Interviewer: A phenylalanine in a loop stands out at this site on the target, a flavodoxin-like domain-containing protein from the Terrabacteria group.

The target sequence is: MFKRNGVINMGKERYSILFSSMTGNTKELADAIREILPEETLDYFGLCKDADPQSEILYIGFWTDKGTADEATTTLLKSLRNKKIFLFGTAGFGGSEEYYQKVLHNVRENIDPSNQIVGEYMCQGKMPMAMRERYVKMKEDPNHKPNLDMLIENFDRALSHPDKADLEKLQKSVLR

The starting minibinder, 77 residues with two helices, is: GLTEEELDAIIEKYQKDRASYEAQIAKLEKRVARLEAEGSAKAQEQAEEAKIDIMFYPYMTEFADMMMVLAVAEYNS

Predicted starting complex, target first:
């Protein structure tokens, strides 16, 4: 009895970890997945845009762009057939599981039905400091939109993410 | 809670905002392509500045999407 929740690496099945990462958040998740899986059966660890994955099991990581996965990730996903796929991703906004489920729904629309989605995980990721500086500058406009405080508050919450708890939840999800 | 009319207004607002952010990305991408084809040191510097501006719009699009998701959740509560 070696399988659990459809995503099991028993040291015999080969796997790859593929990710797209604009600011490093999604790479942190990819690193955390690599930490808990057998090194001897890892075929590829790298960017989605460079990937030609031969492994049966694929851990595929995206950052959120236009309500779905970034273009490099969606392009890769559309090309895959007959794979077991674990999806992981980051977003600059957090605090809503409904938002993450909407994003994941949109990502899944890029995946041919011949593939099996065996797990999913999303968490918040930190944004560059230049983003906060822009939000603060935008508040200097007397006609600024009223939601800038919410944007700054989200930025400040995101600074610590991905955190240890996020990465541990990801690792538990991978091993389920 | 929200009425259906209030929900529809919020969705329309954020869909328009989202479309505007996507239009700005497209405009800046065309500018980057033009500047990189020119190839001068000044044009390359301007292309890198424009790429920084492009980096902000995905987050603004996320905000619009999350606001719409939250409005739907509020309406359904």
């Amino acid at each position: 009895m070696f399988k659990r929740n459809g995503v099991i690496n028993m040291g015999k099945e080969r796997y790859s970890i593929l990710f797209s990462s604009m600011t490093g958040n999604t790479k942190e998740l990819a690193d955390a997945i690599r930490e808990i899986l057998p090194e001897e059966t890892l075929d590829y660890f790298g960017l989605c845009k460079d990937a030609d994955p031969q492994s049966e099991i694929l851990y595929i990581g995206f950052w959120t762009d236009k309500g779905t996965a970034d273009e490099a990730t969606t392009t890769l996903l559309k090309s895959l057939r007959n794979k077991k796929i674990f999806l992981f991703g980051t977003a600059g906004f957090g605090g809503s599981e409904e938002y993450y489920q909407k994003v994941l729904h949109n990502v899944r629309e890029n995946i041919d039905p011949s593939n099996q989605i065996v797990g999913e995980y999303m968490c918040q990721g930190k944004m560059p400091m230049a983003m906060r500086e822009r939000y603060v500058k935008m508040k200097e406009d007397p006609n600024h939109k009223p939601n800038l405080d919410m944007l700054i508050e989200n930025f400040d919450r995101a600074l610590s993410h991905p955190d240890k708890a996020d990465l541990e939840k990801l690792q538990k999800s991978v091993l389920r | 809670g929200l009425t259906e009319e209030e929900l529809d207004a919020i969705i329309e607002k954020y869909q328009k905002d989202r479309a505007s952010y996507e239009a700005q990305i497209a405009k800046l991408e065309k500018r980057v392509a033009r500047l990189e084809a020119e190839g001068s040191a000044k044009a390359q510097e301007q292309a890198e500045e424009a790429k920084i501006d492009i980096m902000f719009y995905p987050y603004m699009t996320e905000f619009a999407d999350m606001m719409m998701v939250l409005a739907v959740a509020e309406y359904n509560s």

How are its variants judged?

Designer: Every structure and every effect on binding is computed from a modelled interface, and none is measured. Each variant is compared with the parent, the best design so far.

Interviewer: Does Glu62→Ala, in the binder's second helix, leave binding better or worse?

Designer: Far worse, by prediction. Glu62 hydrogen-bonds to the target's Tyr99 and the backbone of Gly92 and Phe93, while resting against Thr64 and Ala91. Alanine keeps only a contact with Phe93, which suggests that this loop needs a polar partner. The parent stays.

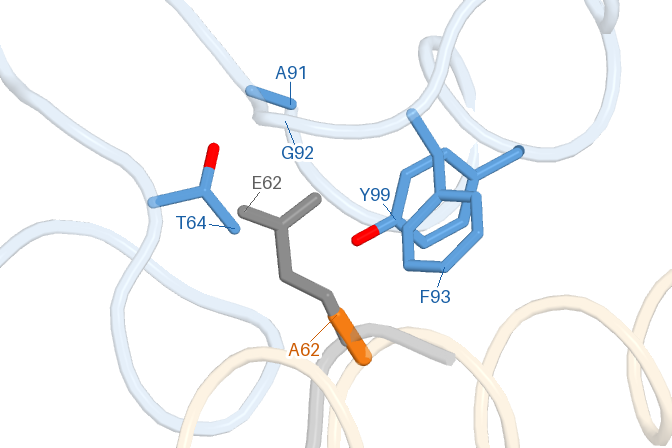
Binder Glu62→Ala, old side chain gray and new orange, with target Thr64, Gly92, Phe93 and Tyr99 in blue. Only one of the repeated predictions is pictured each time, with dashes for its possible hydrogen bonds; a bond that most other predictions lack is treated as absent in the text.

Interviewer: Is Phe56→Met with Glu62→Val expected to enhance or reduce affinity?

Designer: It is expected to reduce it greatly. The variant cannot be placed reliably, so its contacts are unknown. Valine lacks glutamate's hydrogen-bonding group, and methionine replaces a ring lying on the target's Met131 and Arg134. Either could be costly.

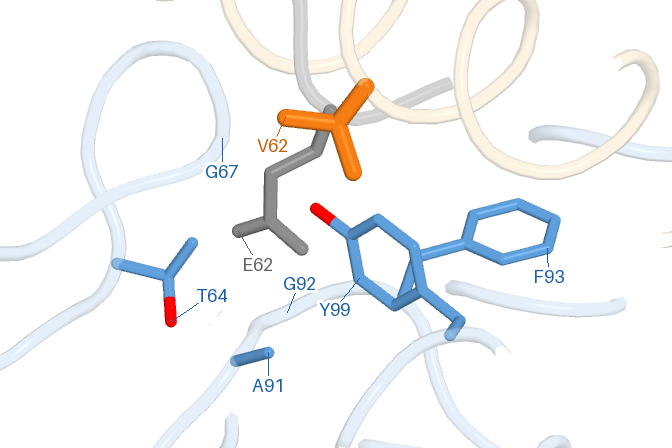
Binder Glu62→Val with target Thr64, Gly92, Phe93 and Tyr99.

Interviewer: Describe how the Glu62→Trp variant binds compared with the parent.

Designer: It is predicted to bind much more weakly, again without a trustworthy pose. I infer that a bulky ring is a poor substitute for a carboxylate beside the target's Phe93 loop.

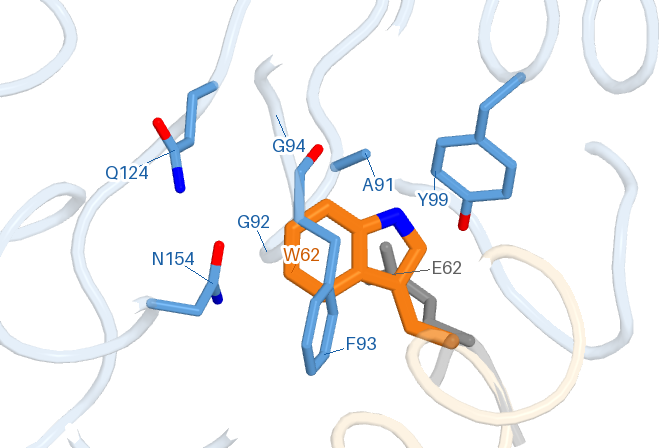
Binder Glu62→Trp, laid onto the parent's pose, with target Gly92, Phe93, Tyr99, Gln124 and Asn154.

Interviewer: Suppose Met66→Leu and Ala73→Val are introduced further along that helix. What happens to binding?

Designer: It likely improves, by the prediction, and this becomes the parent. The binder's Leu66 sits against the target's Phe93 and Tyr99, as methionine does, while Val73 reaches the target's Glu98, where alanine makes no lasting contact. Leucine's lower flexibility or valine's extra surface could help, but their effects are not separated.

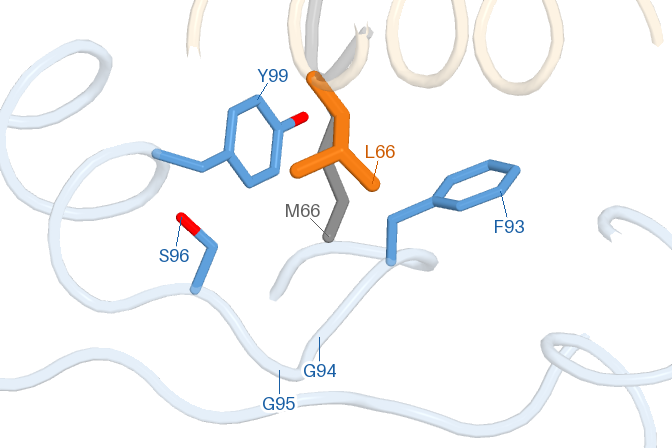
Binder Met66→Leu with target Phe93, Ser96 and Tyr99.

Interviewer: What is your best estimate for Arg34→Glu with Glu62→Asp: do they strengthen, weaken or preserve binding?

Designer: They strengthen it, by this computed estimate, and both carry forward. Binder position 34, in the first helix, has no stable target contact either way. The shorter Asp62 still touches the target's Phe93, but its hydrogen bonds move to the backbone of target Lys66 and Gly67, and the binder's Tyr59 leaves target Gly92. Keeping a carboxylate may be what distinguishes aspartate from alanine, valine and tryptophan, though the gain belongs to the pair.

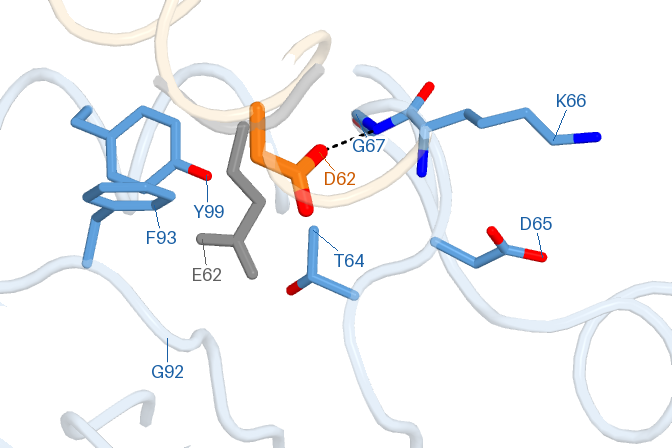
Binder Glu62→Asp with target Lys66, Gly67, Gly92, Phe93 and Tyr99.

Interviewer: Tell me whether Pro58→Leu makes binding better or worse.

Designer: Better, as modelled, so it joins the parent. Proline only grazes the target's Asp65 and Lys66, whereas leucine settles against Trp63 and Lys66. The binder's Met55 also gains target Met131, and its Tyr59 regains Gly92. Leucine probably adds nonpolar packing while relieving the strain of a proline within the second helix. The binder's Asp62 loses its hydrogen bonds to the target backbone, so those particular bonds seem dispensable.

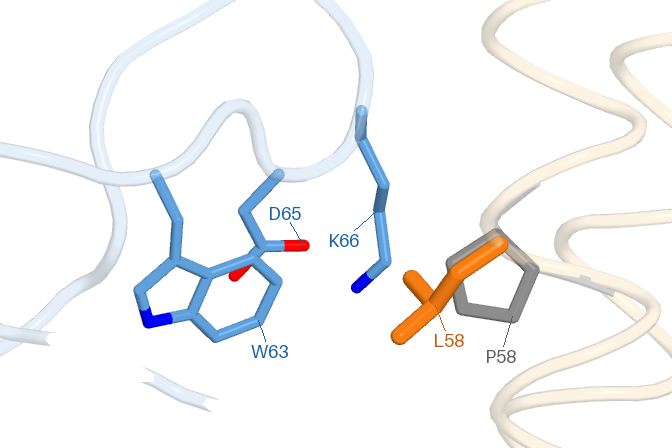
Binder Pro58→Leu with target Trp63, Asp65 and Lys66.

Interviewer: Should Phe56→Asp with Val69→Gln be affinity-enhancing or affinity-reducing?

Designer: It is expected to be strongly reducing, so neither is kept. In the parent, Phe56 covers the target's Met131, Arg134, Tyr135 and Met138. Aspartate forms a salt bridge to Arg134 and a hydrogen bond to Tyr135 but abandons the methionines. Binder Gln69 keeps the target's Glu98 and Tyr99 and loses Lys102, and other contacts shift too. The new polar bonds apparently cannot repay the lost packing, though either replacement may be responsible.

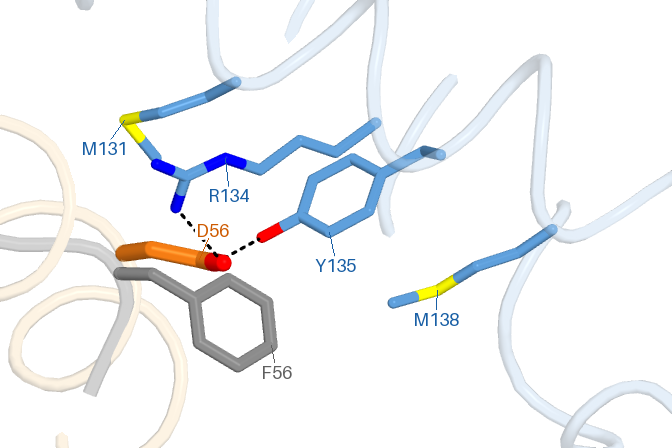
Binder Phe56→Asp with target Met131, Arg134, Tyr135 and Met138.

Interviewer: How does the binder with Phe63→Tyr compare with the parent?

Designer: It is predicted to bind about as well. Both rings lie among the target's Phe93, Asn147, Met150 and Leu151. The hydroxyl adds a hydrogen bond to Asn147, perhaps worth no more than the bonds to water it displaces. Phenylalanine stays.

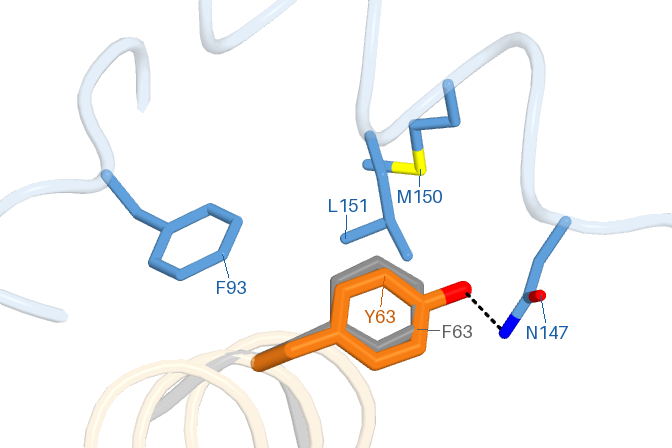
Binder Phe63→Tyr with target Phe93, Asn147, Met150 and Leu151.

Interviewer: Suppose the binder takes Thr61→Val. What follows?

Designer: Probably little change in computed binding. Threonine brushes the target's Lys66, and the similarly shaped but nonpolar valine rests on it more fully. That contact appears to add little, and the parent stands.

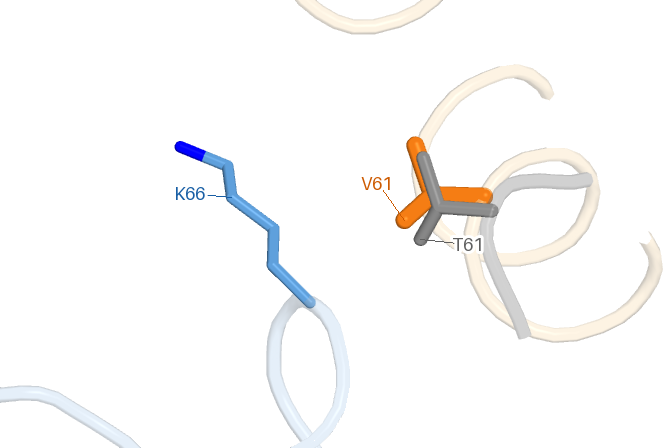
Binder Thr61→Val with target Lys66.

Interviewer: Would you estimate that Met55→Ile strengthens, weakens or preserves binding?

Designer: Preserves it, by prediction. The binder's long methionine reaches the target's Met22, Pro128 and Met131, while branched isoleucine reaches only Met131. The extra reach seems to matter little, but with no gain, Met55 remains.

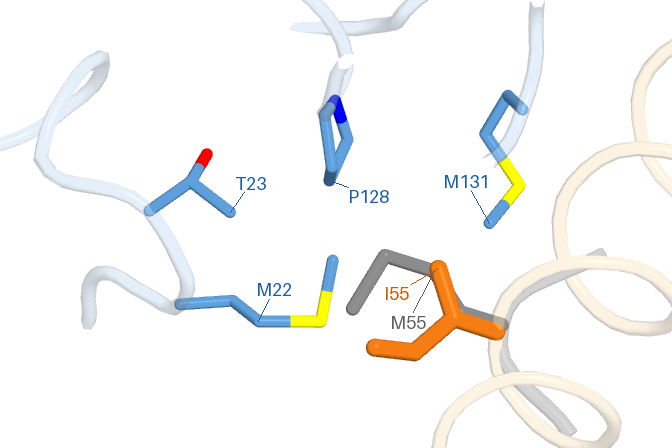
Binder Met55→Ile with target Met22, Pro128 and Met131.

Interviewer: Is binding better or worse with Ile52→Val and Met55→Ala together?

Designer: Neither; modelled binding looks about equal. Either side chain at binder position 52 just skims the target's Ala130 and Met131. Alanine at 55 keeps Met131 and gives up target Met22 and Pro128, as isoleucine does, again suggesting a tolerant position. The parent is unchanged.

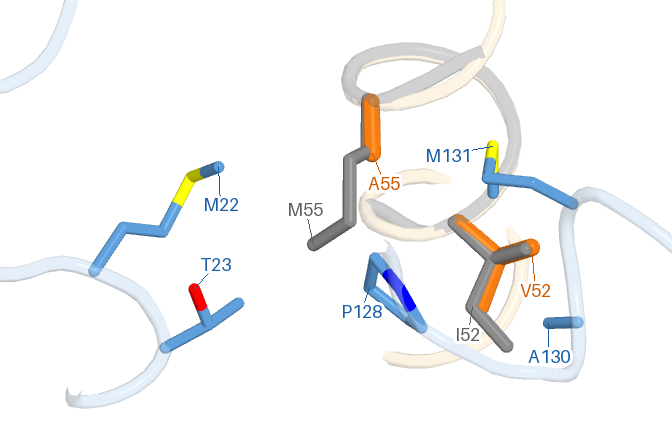
Binder Met55→Ala and Ile52→Val with target Met22, Pro128, Ala130 and Met131.

Interviewer: Is Thr61→Val with Ser77→Gln expected to raise or lower affinity?

Designer: It is expected to do neither, and the pair is set aside. Valine again leans on the target's Lys66. Position 77, at the binder's tail, makes no persistent contact as serine or glutamine.

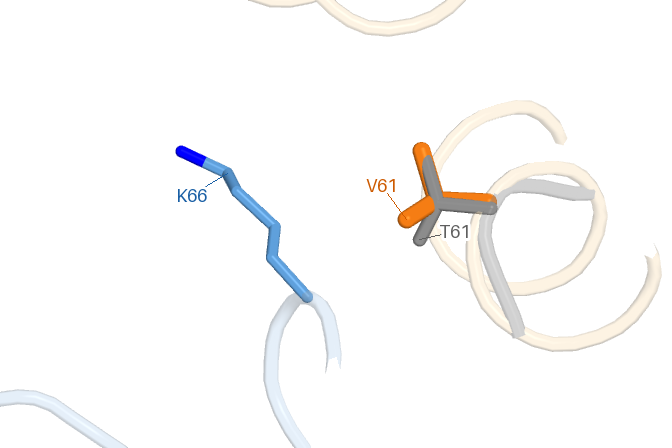
Binder Thr61→Val beside target Lys66.

Interviewer: Describe the binding of a variant with Arg18→Gln and Val69→Asp.

Designer: It is predicted to be far weaker than the parent's. Arg18, in the binder's first helix, hydrogen-bonds to the backbone of target Lys66; glutamine lets go, and binder Ile25 loses that lysine too. Asp69 makes a salt bridge with target Lys102 but forfeits valine's packing against Glu98 and Tyr99, and its charge may repel Glu98. The damage could come from either position, and both keep their original residues.

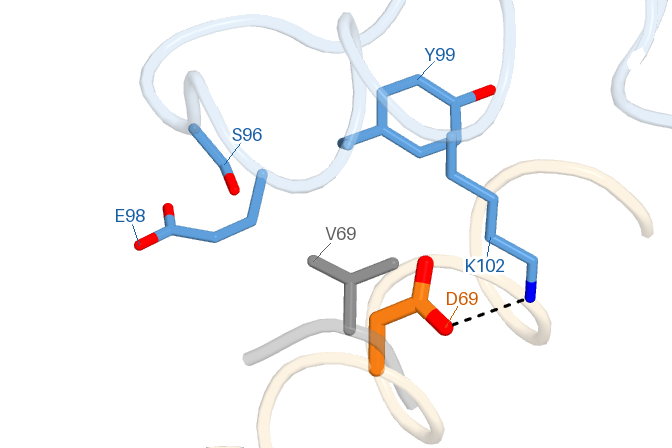
Binder Val69→Asp with target Glu98, Tyr99 and Lys102.

Interviewer: What happens if Glu4→Lys and Gln15→Glu go into the binder?

Designer: Predicted binding hardly changes, so the parent stays. Both positions are in the first helix and hold no steady contact with the target before or after, which may be why their charges matter so little.

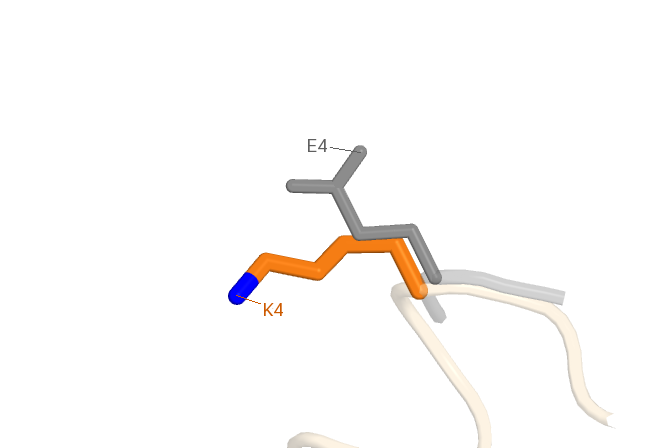
Binder Glu4→Lys, with no target residue near enough to draw.

Interviewer: Could you estimate whether Ile52→Ala strengthens, weakens or preserves binding?

Designer: Preserves it, as computed. Isoleucine's glancing contacts with target Ala130 and Met131 become equally faint ones with Met131 and Arg134. Binder Ile25 also loses target Lys66, here without evident cost. Position 52 looks peripheral, and isoleucine is retained.

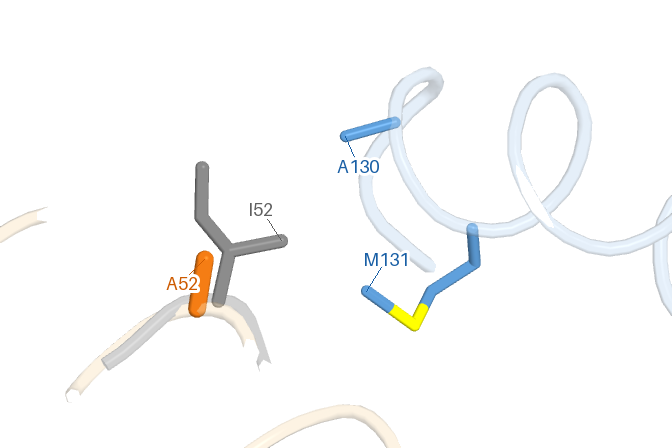
Binder Ile52→Ala with target Ala130 and Met131.

Interviewer: Does Leu66→Ile leave the binder holding the target better or worse?

Designer: Neither; the predictions are about level. Isoleucine keeps leucine's contacts with target Phe93 and Tyr99 and adds Ser96. Those rings seem to accept either aliphatic shape, and leucine stays.

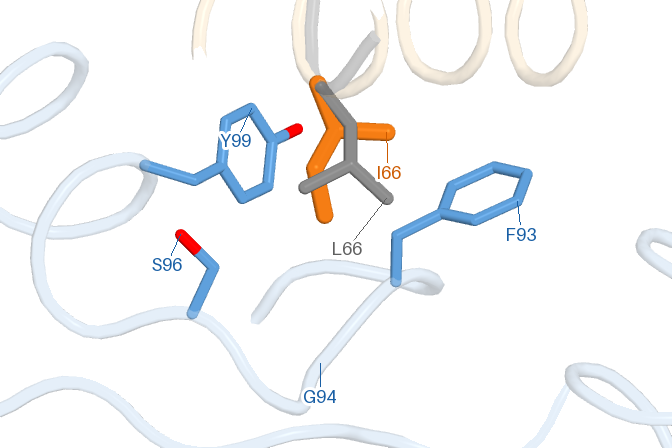
Binder Leu66→Ile with target Phe93, Ser96 and Tyr99.

Interviewer: Do you expect Ile52→Val with Phe63→Gly to enhance or reduce affinity?

Designer: The expected effect is a reduction, so the parent holds. Glycine removes the ring nestled among target Phe93, Asn147, Met150 and Leu151, and scarcely meets Phe93 and Leu151. Binder Val52 now presses on target Ala130, Met131 and Arg134, while binder Tyr59 trades Pro128 for Tyr135 and Leu151, without making up the loss. Since Val52 is tolerated alongside Ala55, glycine is the likelier cause, perhaps through both lost packing and a looser helix.

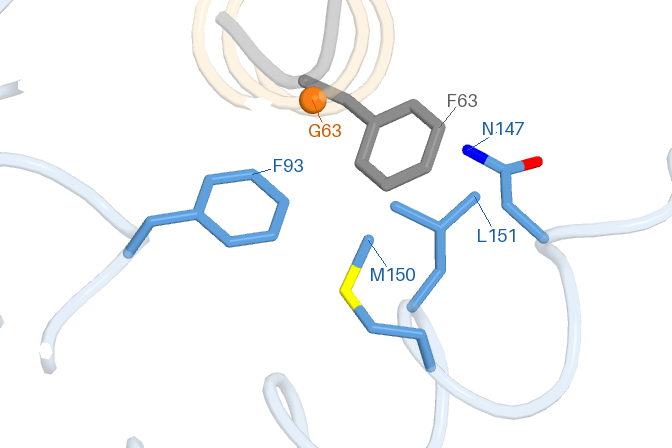
Binder Phe63→Gly with target Phe93, Asn147, Met150 and Leu151.

Interviewer: How does a variant with Met55→Ile and Leu58→Arg bind compared with the parent?

Designer: Much as the parent does, by prediction, so it is not adopted. Ile55 again keeps only target Met131. Arg58 still lies on target Trp63 and exchanges the Lys66 contact for a salt bridge with Asp65. Binder Asp62 regains its bond to the backbone of target Gly67, while binder Tyr59 loses Gly92. These gains and losses may cancel.

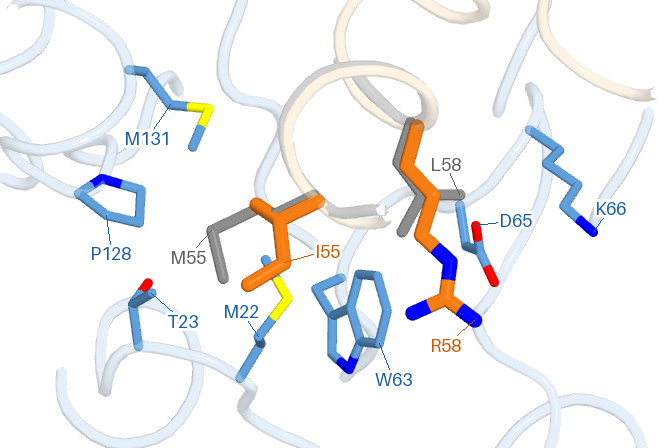
Binder Met55→Ile and Leu58→Arg with target Met22, Trp63, Asp65, Lys66, Pro128 and Met131.

Interviewer: Which design ranks best overall?

Designer: The one carrying Arg34→Glu, Pro58→Leu, Glu62→Asp, Met66→Leu and Ala73→Val. It is predicted to bind far better than the start, with a confidently modelled interface.

Its sequence is: GLTEEELDAIIEKYQKDRASYEAQIAKLEKRVAELEAEGSAKAQEQAEEAKIDIMFYLYMTDFADLMMVLAVVEYNS

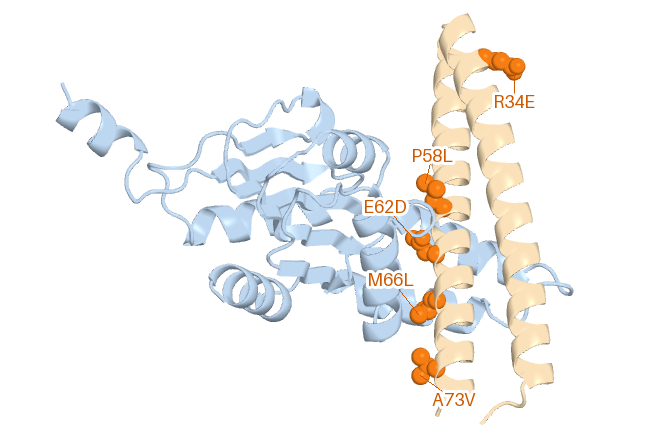
The final complex, target pale blue and binder pale orange, with side chains that differ from the start as orange spheres.

Interviewer: What does this target want from a binder?

Designer: The predictions favor a largely nonpolar helical face around the target's Phe93, with an acidic residue at binder position 62. Aspartate is in the best design, although its final contacts do not explain the preference for an acid. Binder position 63 suits phenylalanine or tyrosine against target Phe93, Met150 and Leu151, and position 66 suits leucine or isoleucine against Phe93 and Tyr99. At binder position 58, they favor a side chain long enough to reach target Trp63, such as leucine.

With less certainty, because the replacements come in pairs, they favor the binder's Phe56 over target Met131 and Met138, its Val69 and Val73 by target Glu98, and its Arg18 at the backbone of target Lys66. Binder Tyr59 is also central to the interface, though no variant tests it. Positions 52, 55 and 61 tolerate the replacements tried.

The predictions argue against alanine or tryptophan at binder position 62, and probably valine there, as well as proline at 58 and glycine at 63. They also caution against trading nonpolar packing at 56 or 69 for a salt bridge, since both variants that do so fare far worse.